# Side-chain substitutions in a minibinder against a viral phospholipase A2-like domain

The target was a viral protein containing a phospholipase A2-like domain. Its binding site combined a largely nonpolar helical face with flanking loops from both ends of the chain.

Target sequence: MPRYVPPYDSQEIHYPGFNYCGPGTDVWRRMRNKVKPMDDLDAACYQHDLVTEPRGPYTSGGSGPKLRVADRNLRDVALRLSLPGSRYRRKWAARQVAAAMEALLATGARGRGLKN

The starting design was a two-helix minibinder of 73 residues: DLRARLERAILALQANVIRESYRVDRALQATSSPSEKRRLRRLPDRIGDIFVGDQVALVRRAQRLLREAARRQ

Predicted starting complex, target first:
């Protein structure tokens, strides 16, 4: 089992028991400290963080198109893990991650106009 | 800009769900009562269901506002 590393500070807002899922992850510090993702959902969150962090928990630093690609990828993984036939154990978190990514995609919140 | 405000709102809602999940986790650690533990263990799914509903409502409202803004031009 990978080691759970609690949030380093109040900017990191992770679902309980995740090292990378949630806004505000200090991805540089966690990579430097060799923090591994806890499971498949966390690994997808890690890949998403590489595009979107380290910024504040409520804003993203990437370009709009790159952000949408990252959001779609994470949504797709999270949806797959949340399916009844999936062996993934933390489906409650997968559903919430998928819902958050779908909200960003469906609204265009990370679309072309947001990057300016 | 509306899209930036929507991003902040959507991510803030996710952060609220996360905060409530931690409150449940802390309560589980603080109790030794088997019946209270059983009650608390059911809460994360119920909290998740409530917040998924809130997120859907936020998206529907956001889509209406974006369509209205597009019609002005």

Each mutant was made from, and compared with, the best design so far, called the template. All structures and outcomes came from computational predictions of the interface, and none was measured.

## 1. L6I

Binder L6, on the first helix, only grazed target T107 and A109. With isoleucine there, the mutant was expected to be a much stronger binder, and it became the template. I6 packed against both residues, suggesting that branching nearer the backbone placed nonpolar bulk closer to this surface.

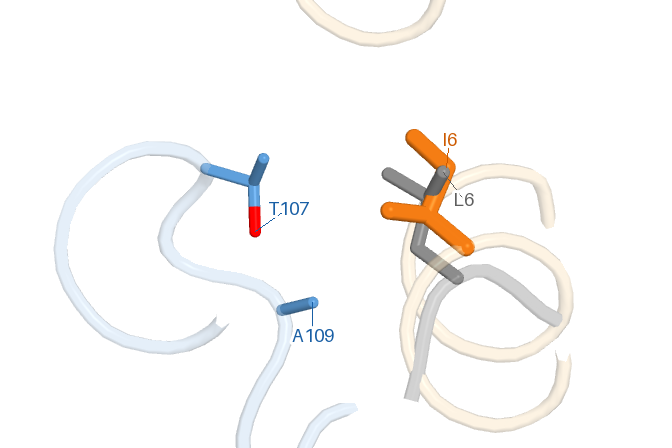
L6I, with the old side chain in gray, the new one in orange, and target T107 and A109 in blue. These views use one predicted model apiece and draw its polar contacts as dashes; the discussion ignores those that don't recur across predictions.

## 2. I6E

Glutamate replaced I6, which rested on target T107 and A109. A far weaker binder was expected, and I6 stayed. The model gave no reliable placement from which to read contacts, but burying a charge in place of a hydrocarbon was probably costly.

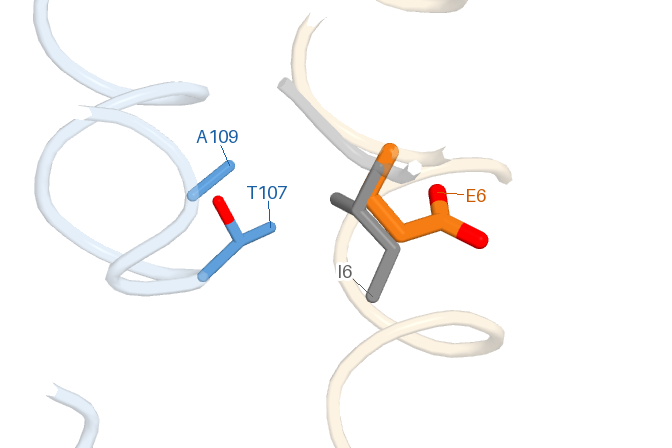
I6E beside target T107 and A109.

## 3. F51T

F51, on the binder's second helix, lay against target Q96 and was changed to threonine. This mutant was expected to be a much weaker binder and was dropped. T51 still reached Q96, while binder Q55 shifted from target A103 to A99. Losing the large ring may have altered how the helix sat.

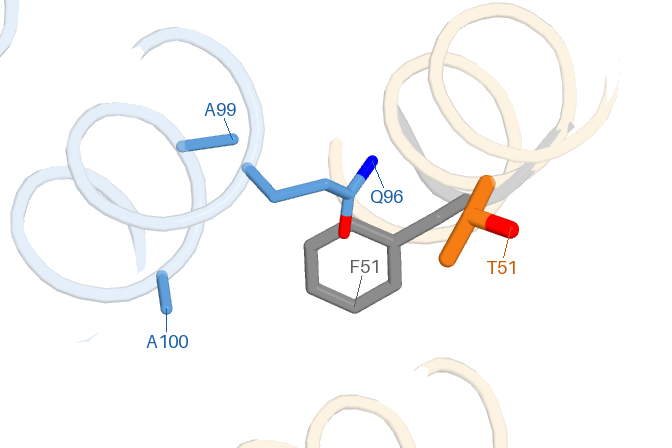
F51T with target Q96, A99 and A100.

## 4. R3Y and Y22A

On the first helix, R3 packed against target A109, and Y22 hydrogen-bonded to target Y4. The double mutant was expected to be a stronger binder, so both substitutions were carried forward. Y3 spread across target G108, A109, R112 and G113, whereas A22 merely brushed P16. A flat ring plausibly suited the exposed backbone of this glycine-rich loop, although neither substitution was tested alone.

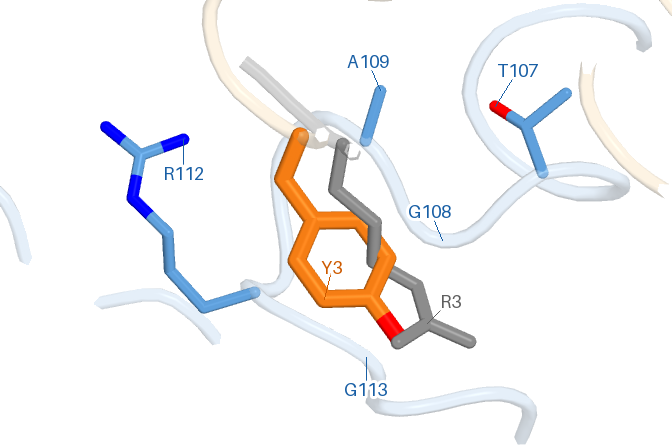
R3Y with target T107, G108, A109, R112 and G113.

## 5. D1W and F51Q

The binder's terminal D1 lightly touched target R112, while F51 now covered target Q96, A99 and A100. Substituting both gave what was expected to be a far weaker binder, leaving the template unchanged. W1 found no stable partner, and Q51 retained only Q96. Given the result for F51T, the missing phenyl ring was the likelier cause.

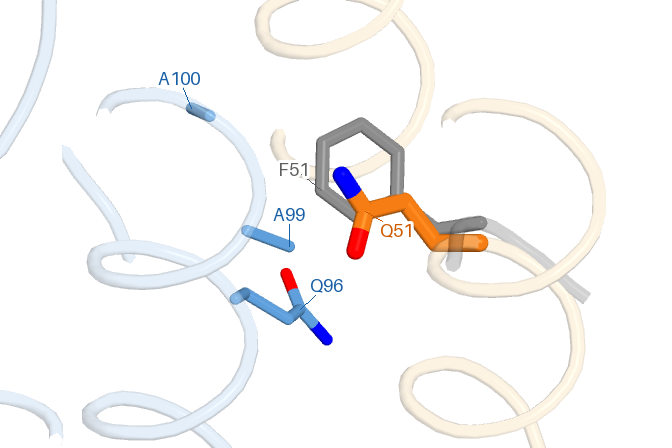
F51Q facing target Q96, A99 and A100.

## 6. Y3Q

Glutamine replaced Y3, which lay across target G108, A109, R112 and G113. The mutant was expected to be a weaker binder, and tyrosine was retained. Q3 only skimmed G108 and A109, suggesting that a flexible polar chain could not supply the ring's broad packing surface.

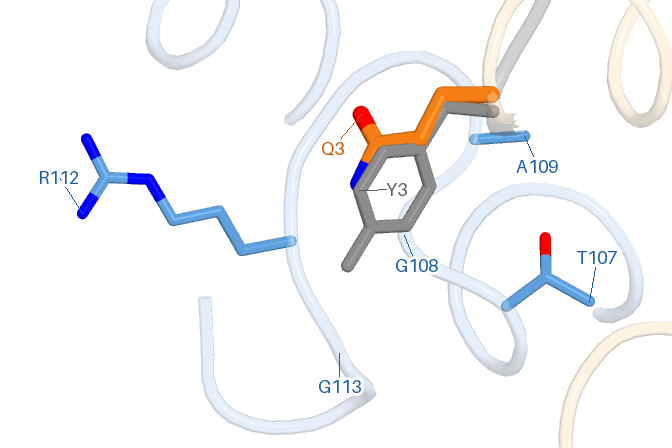
Y3Q near target G108, A109, R112 and G113.

## 7. V59Y

V59, on the second helix, sat against target A103 and T107. Tyrosine here was expected to make a much weaker binder and was not kept. Y59 contacted A106 and T107, and binder Q63 lost its hydrogen bond to the A106 backbone. The ring was probably too bulky for these closely apposed helices.

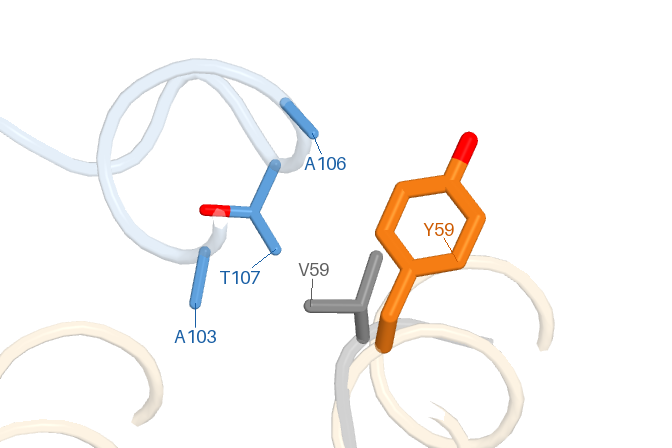
V59Y with target A103, A106 and T107.

## 8. G48A

G48, also on the second helix, scarcely reached target Q96. Its alanine mutant was expected to be a stronger binder and became the template. A48 packed against target W92 and Q96, and binder D49 gained a salt bridge to target R95. The methyl group likely filled a small gap, and it may also have steadied the helix.

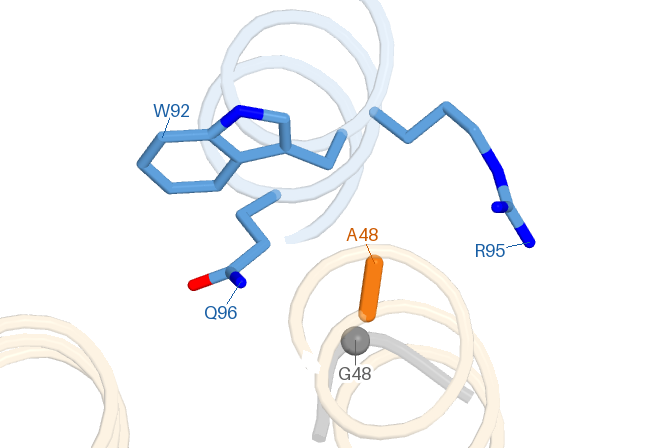
G48A beside target W92, R95 and Q96.

## 9. A22H

Histidine replaced A22, which had only marginal contact with target P16. Predicted binding was about the same, so alanine remained. H22 packed against P16 and hydrogen-bonded to the backbone of target H14. That bond may have done little more than replace one to water.

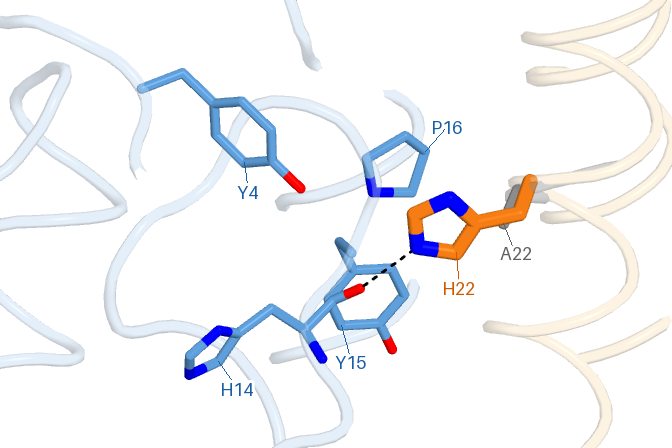
A22H with target Y4, H14, Y15 and P16.

## 10. I18V and F51V

Binder I18 rested on target I13, H14 and Y15, and F51 on target Q96 and A99. With valine at both positions, a far weaker binder was expected, and the template stood. V18 kept the same partners, but V51 had no lasting contact. This again implicated the loss of F51, without excluding a cost from I18V.

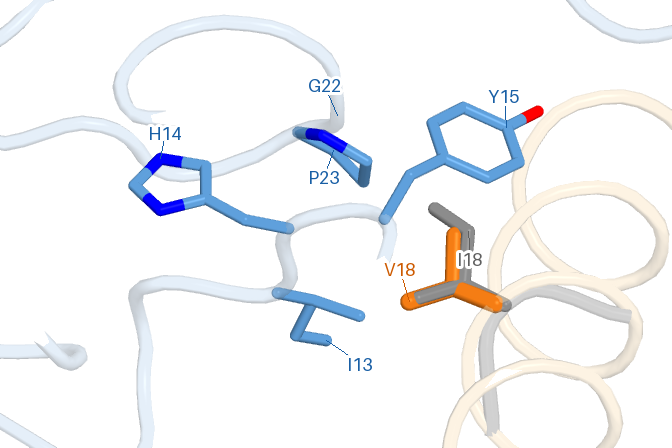
I18V near target I13, H14 and Y15.

## 11. D1L and D45R

D1 had no stable partner in this template, and D45, on the second helix, grazed target W92 and R95. The mutant was expected to be a weaker binder and was set aside. L1 and R45 left those contacts essentially unchanged, so the contacts did not explain the result. Repulsion between binder R45 and target R95 was one possibility.

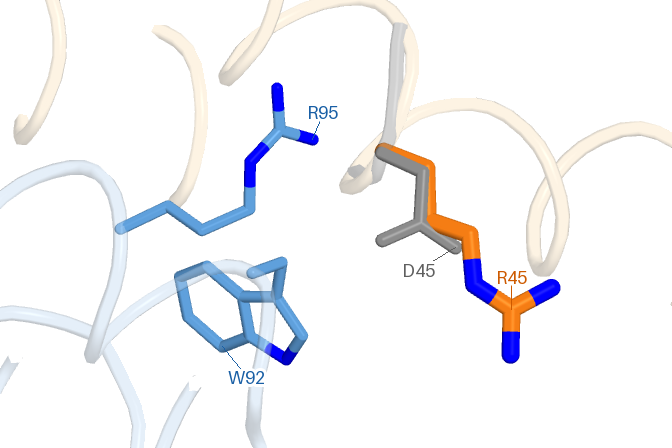
D45R beside target W92 and R95.

## 12. S21D and A22V

On the first helix, S21 packed against target P16 and W92, while A22 brushed P16. Together, the substitutions were expected to yield a stronger binder, and both entered the template. D21 kept serine's packing and added a hydrogen bond to target Q96, whereas V22 only skimmed target H14 and P16. Binder D1 also gained a salt bridge to target R112. The bond to Q96 was a plausible contributor, though its effect was not isolated.

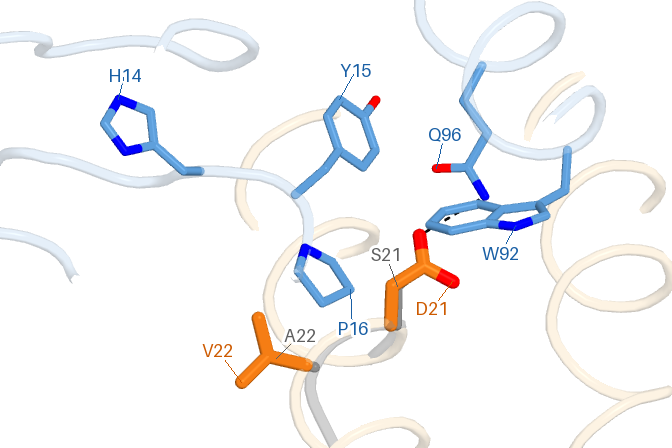
S21D and A22V with target H14, Y15, P16, W92 and Q96.

## 13. A4R and V22H

Binder A4 lightly touched target R112, and V22 lay at the edge of target H14 and P16. The mutant was expected to bind about as well as the template and was not adopted. H22 again bonded to the H14 backbone, but R4 brought positive charge near R112, and the D1 salt bridge disappeared. These effects may have cancelled, or each may have been small.

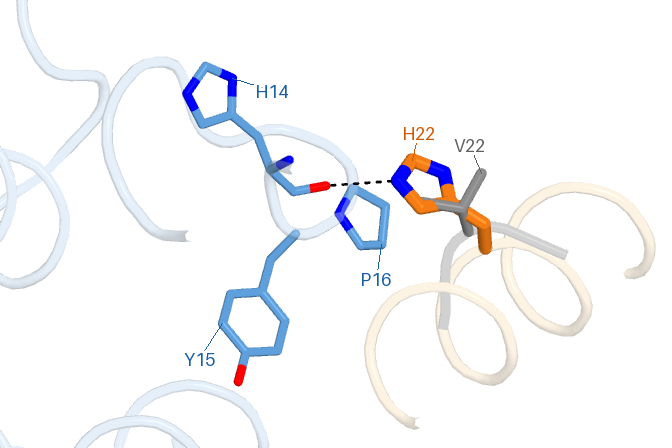
V22H near target H14, Y15 and P16.

## 14. D1S and D21N

D1 paired with target R112, while D21 contacted target P16, W92 and Q96. Removing both charges left predicted binding essentially unchanged, and the template was retained. S1 lost the salt bridge, but N21 preserved the packing and the hydrogen bond to Q96. Position 21 therefore seemed to depend on shape and hydrogen bonding more than on charge.

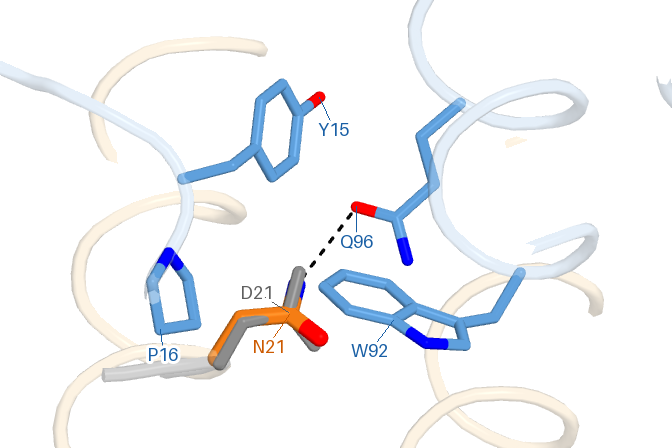
D21N with target Y15, P16, W92 and Q96.

## 15. A48S

Serine replaced A48, which nestled against target W92 and Q96. Neither a stronger nor a weaker binder was expected, so A48 stayed. S48 kept this packing and hydrogen-bonded to Q96 and the W92 backbone. The cost of stripping water from the hydroxyl may have offset those bonds.

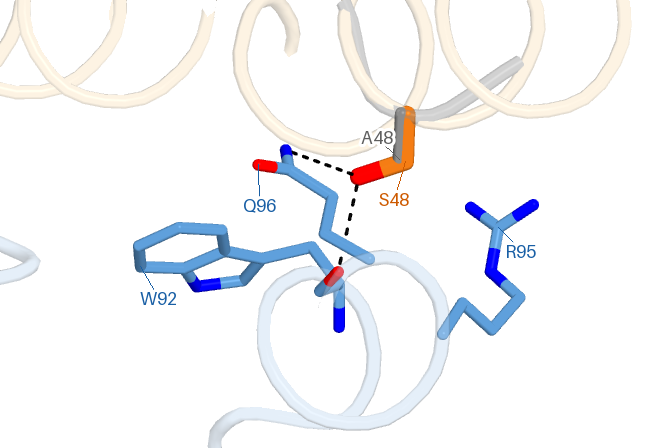
A48S beside target W92, R95 and Q96.

## 16. R26D and A48S

R26, on the first helix, had no persistent target contact, while A48 lay against target W92 and Q96. This mutant was also expected to be a comparable binder, and the template stood. S48 repeated its hydrogen bonds and D26 remained unengaged, suggesting that charge at position 26 mattered little.

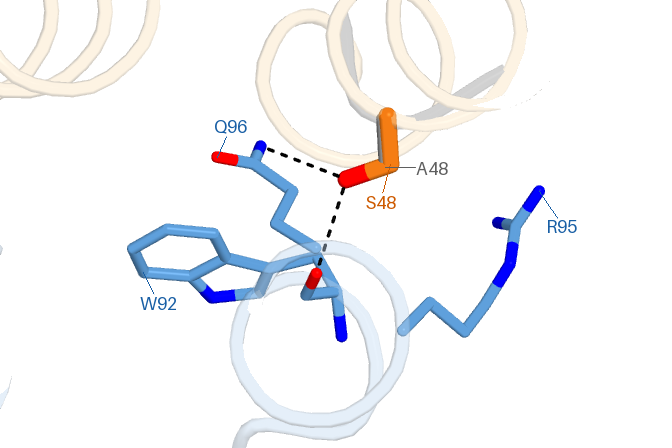
A48S in the double mutant, with target W92, R95 and Q96.

## 17. I18L and L66S

I18 packed against target I13, H14 and Y15, and L66, late in the second helix, grazed target T107. The mutant was expected to be a weaker binder and was discarded. L18 kept its partners and S66 had none, but binder E7, A15 and V17 lost packing against target R110, I13 and Q96, respectively. Either substitution could have shifted the first helix.

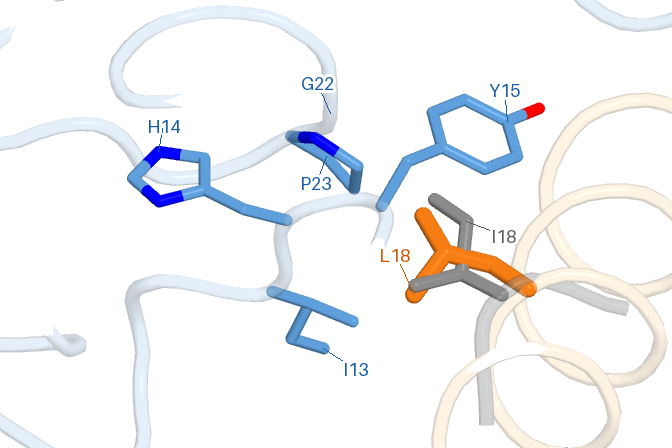
I18L near target I13, H14 and Y15.

## The final design and the target's preferences

The best design carried R3Y, L6I, S21D, A22V and G48A, and was expected to be a much stronger binder than the starting design.

Final sequence: DLYARIERAILALQANVIREDVRVDRALQATSSPSEKRRLRRLPDRIADIFVGDQVALVRRAQRLLREAARRQ

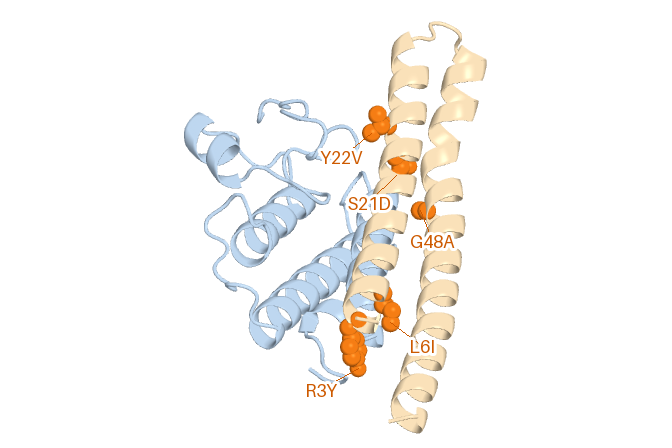
The final complex, with the target in pale blue, the binder in pale orange, and side chains that differ from the start as orange spheres.

On the binder's first helix, the predictions favored tyrosine at position 3 against the glycine-rich loop, isoleucine at 6 against target T107 and A109, and aspartate or asparagine at 21 to reach target Q96. Binder E7, I10 and Q14 contacted the target but were never varied, and I18 was changed only alongside other residues. On the second helix, the favored residues were alanine or serine at 48, phenylalanine at 51 over target Q96 and A99, and compact valine at 59.

The predictions argued against glutamate at 6, glutamine at 3, smaller side chains at 51 and a bulky ring at 59, and less certainly against positive charge at 45. Extra hydrogen bonds from positions 22 and 48 brought no clear gain. Overall, the modelled interface favored close packing by side chains sized to the space available.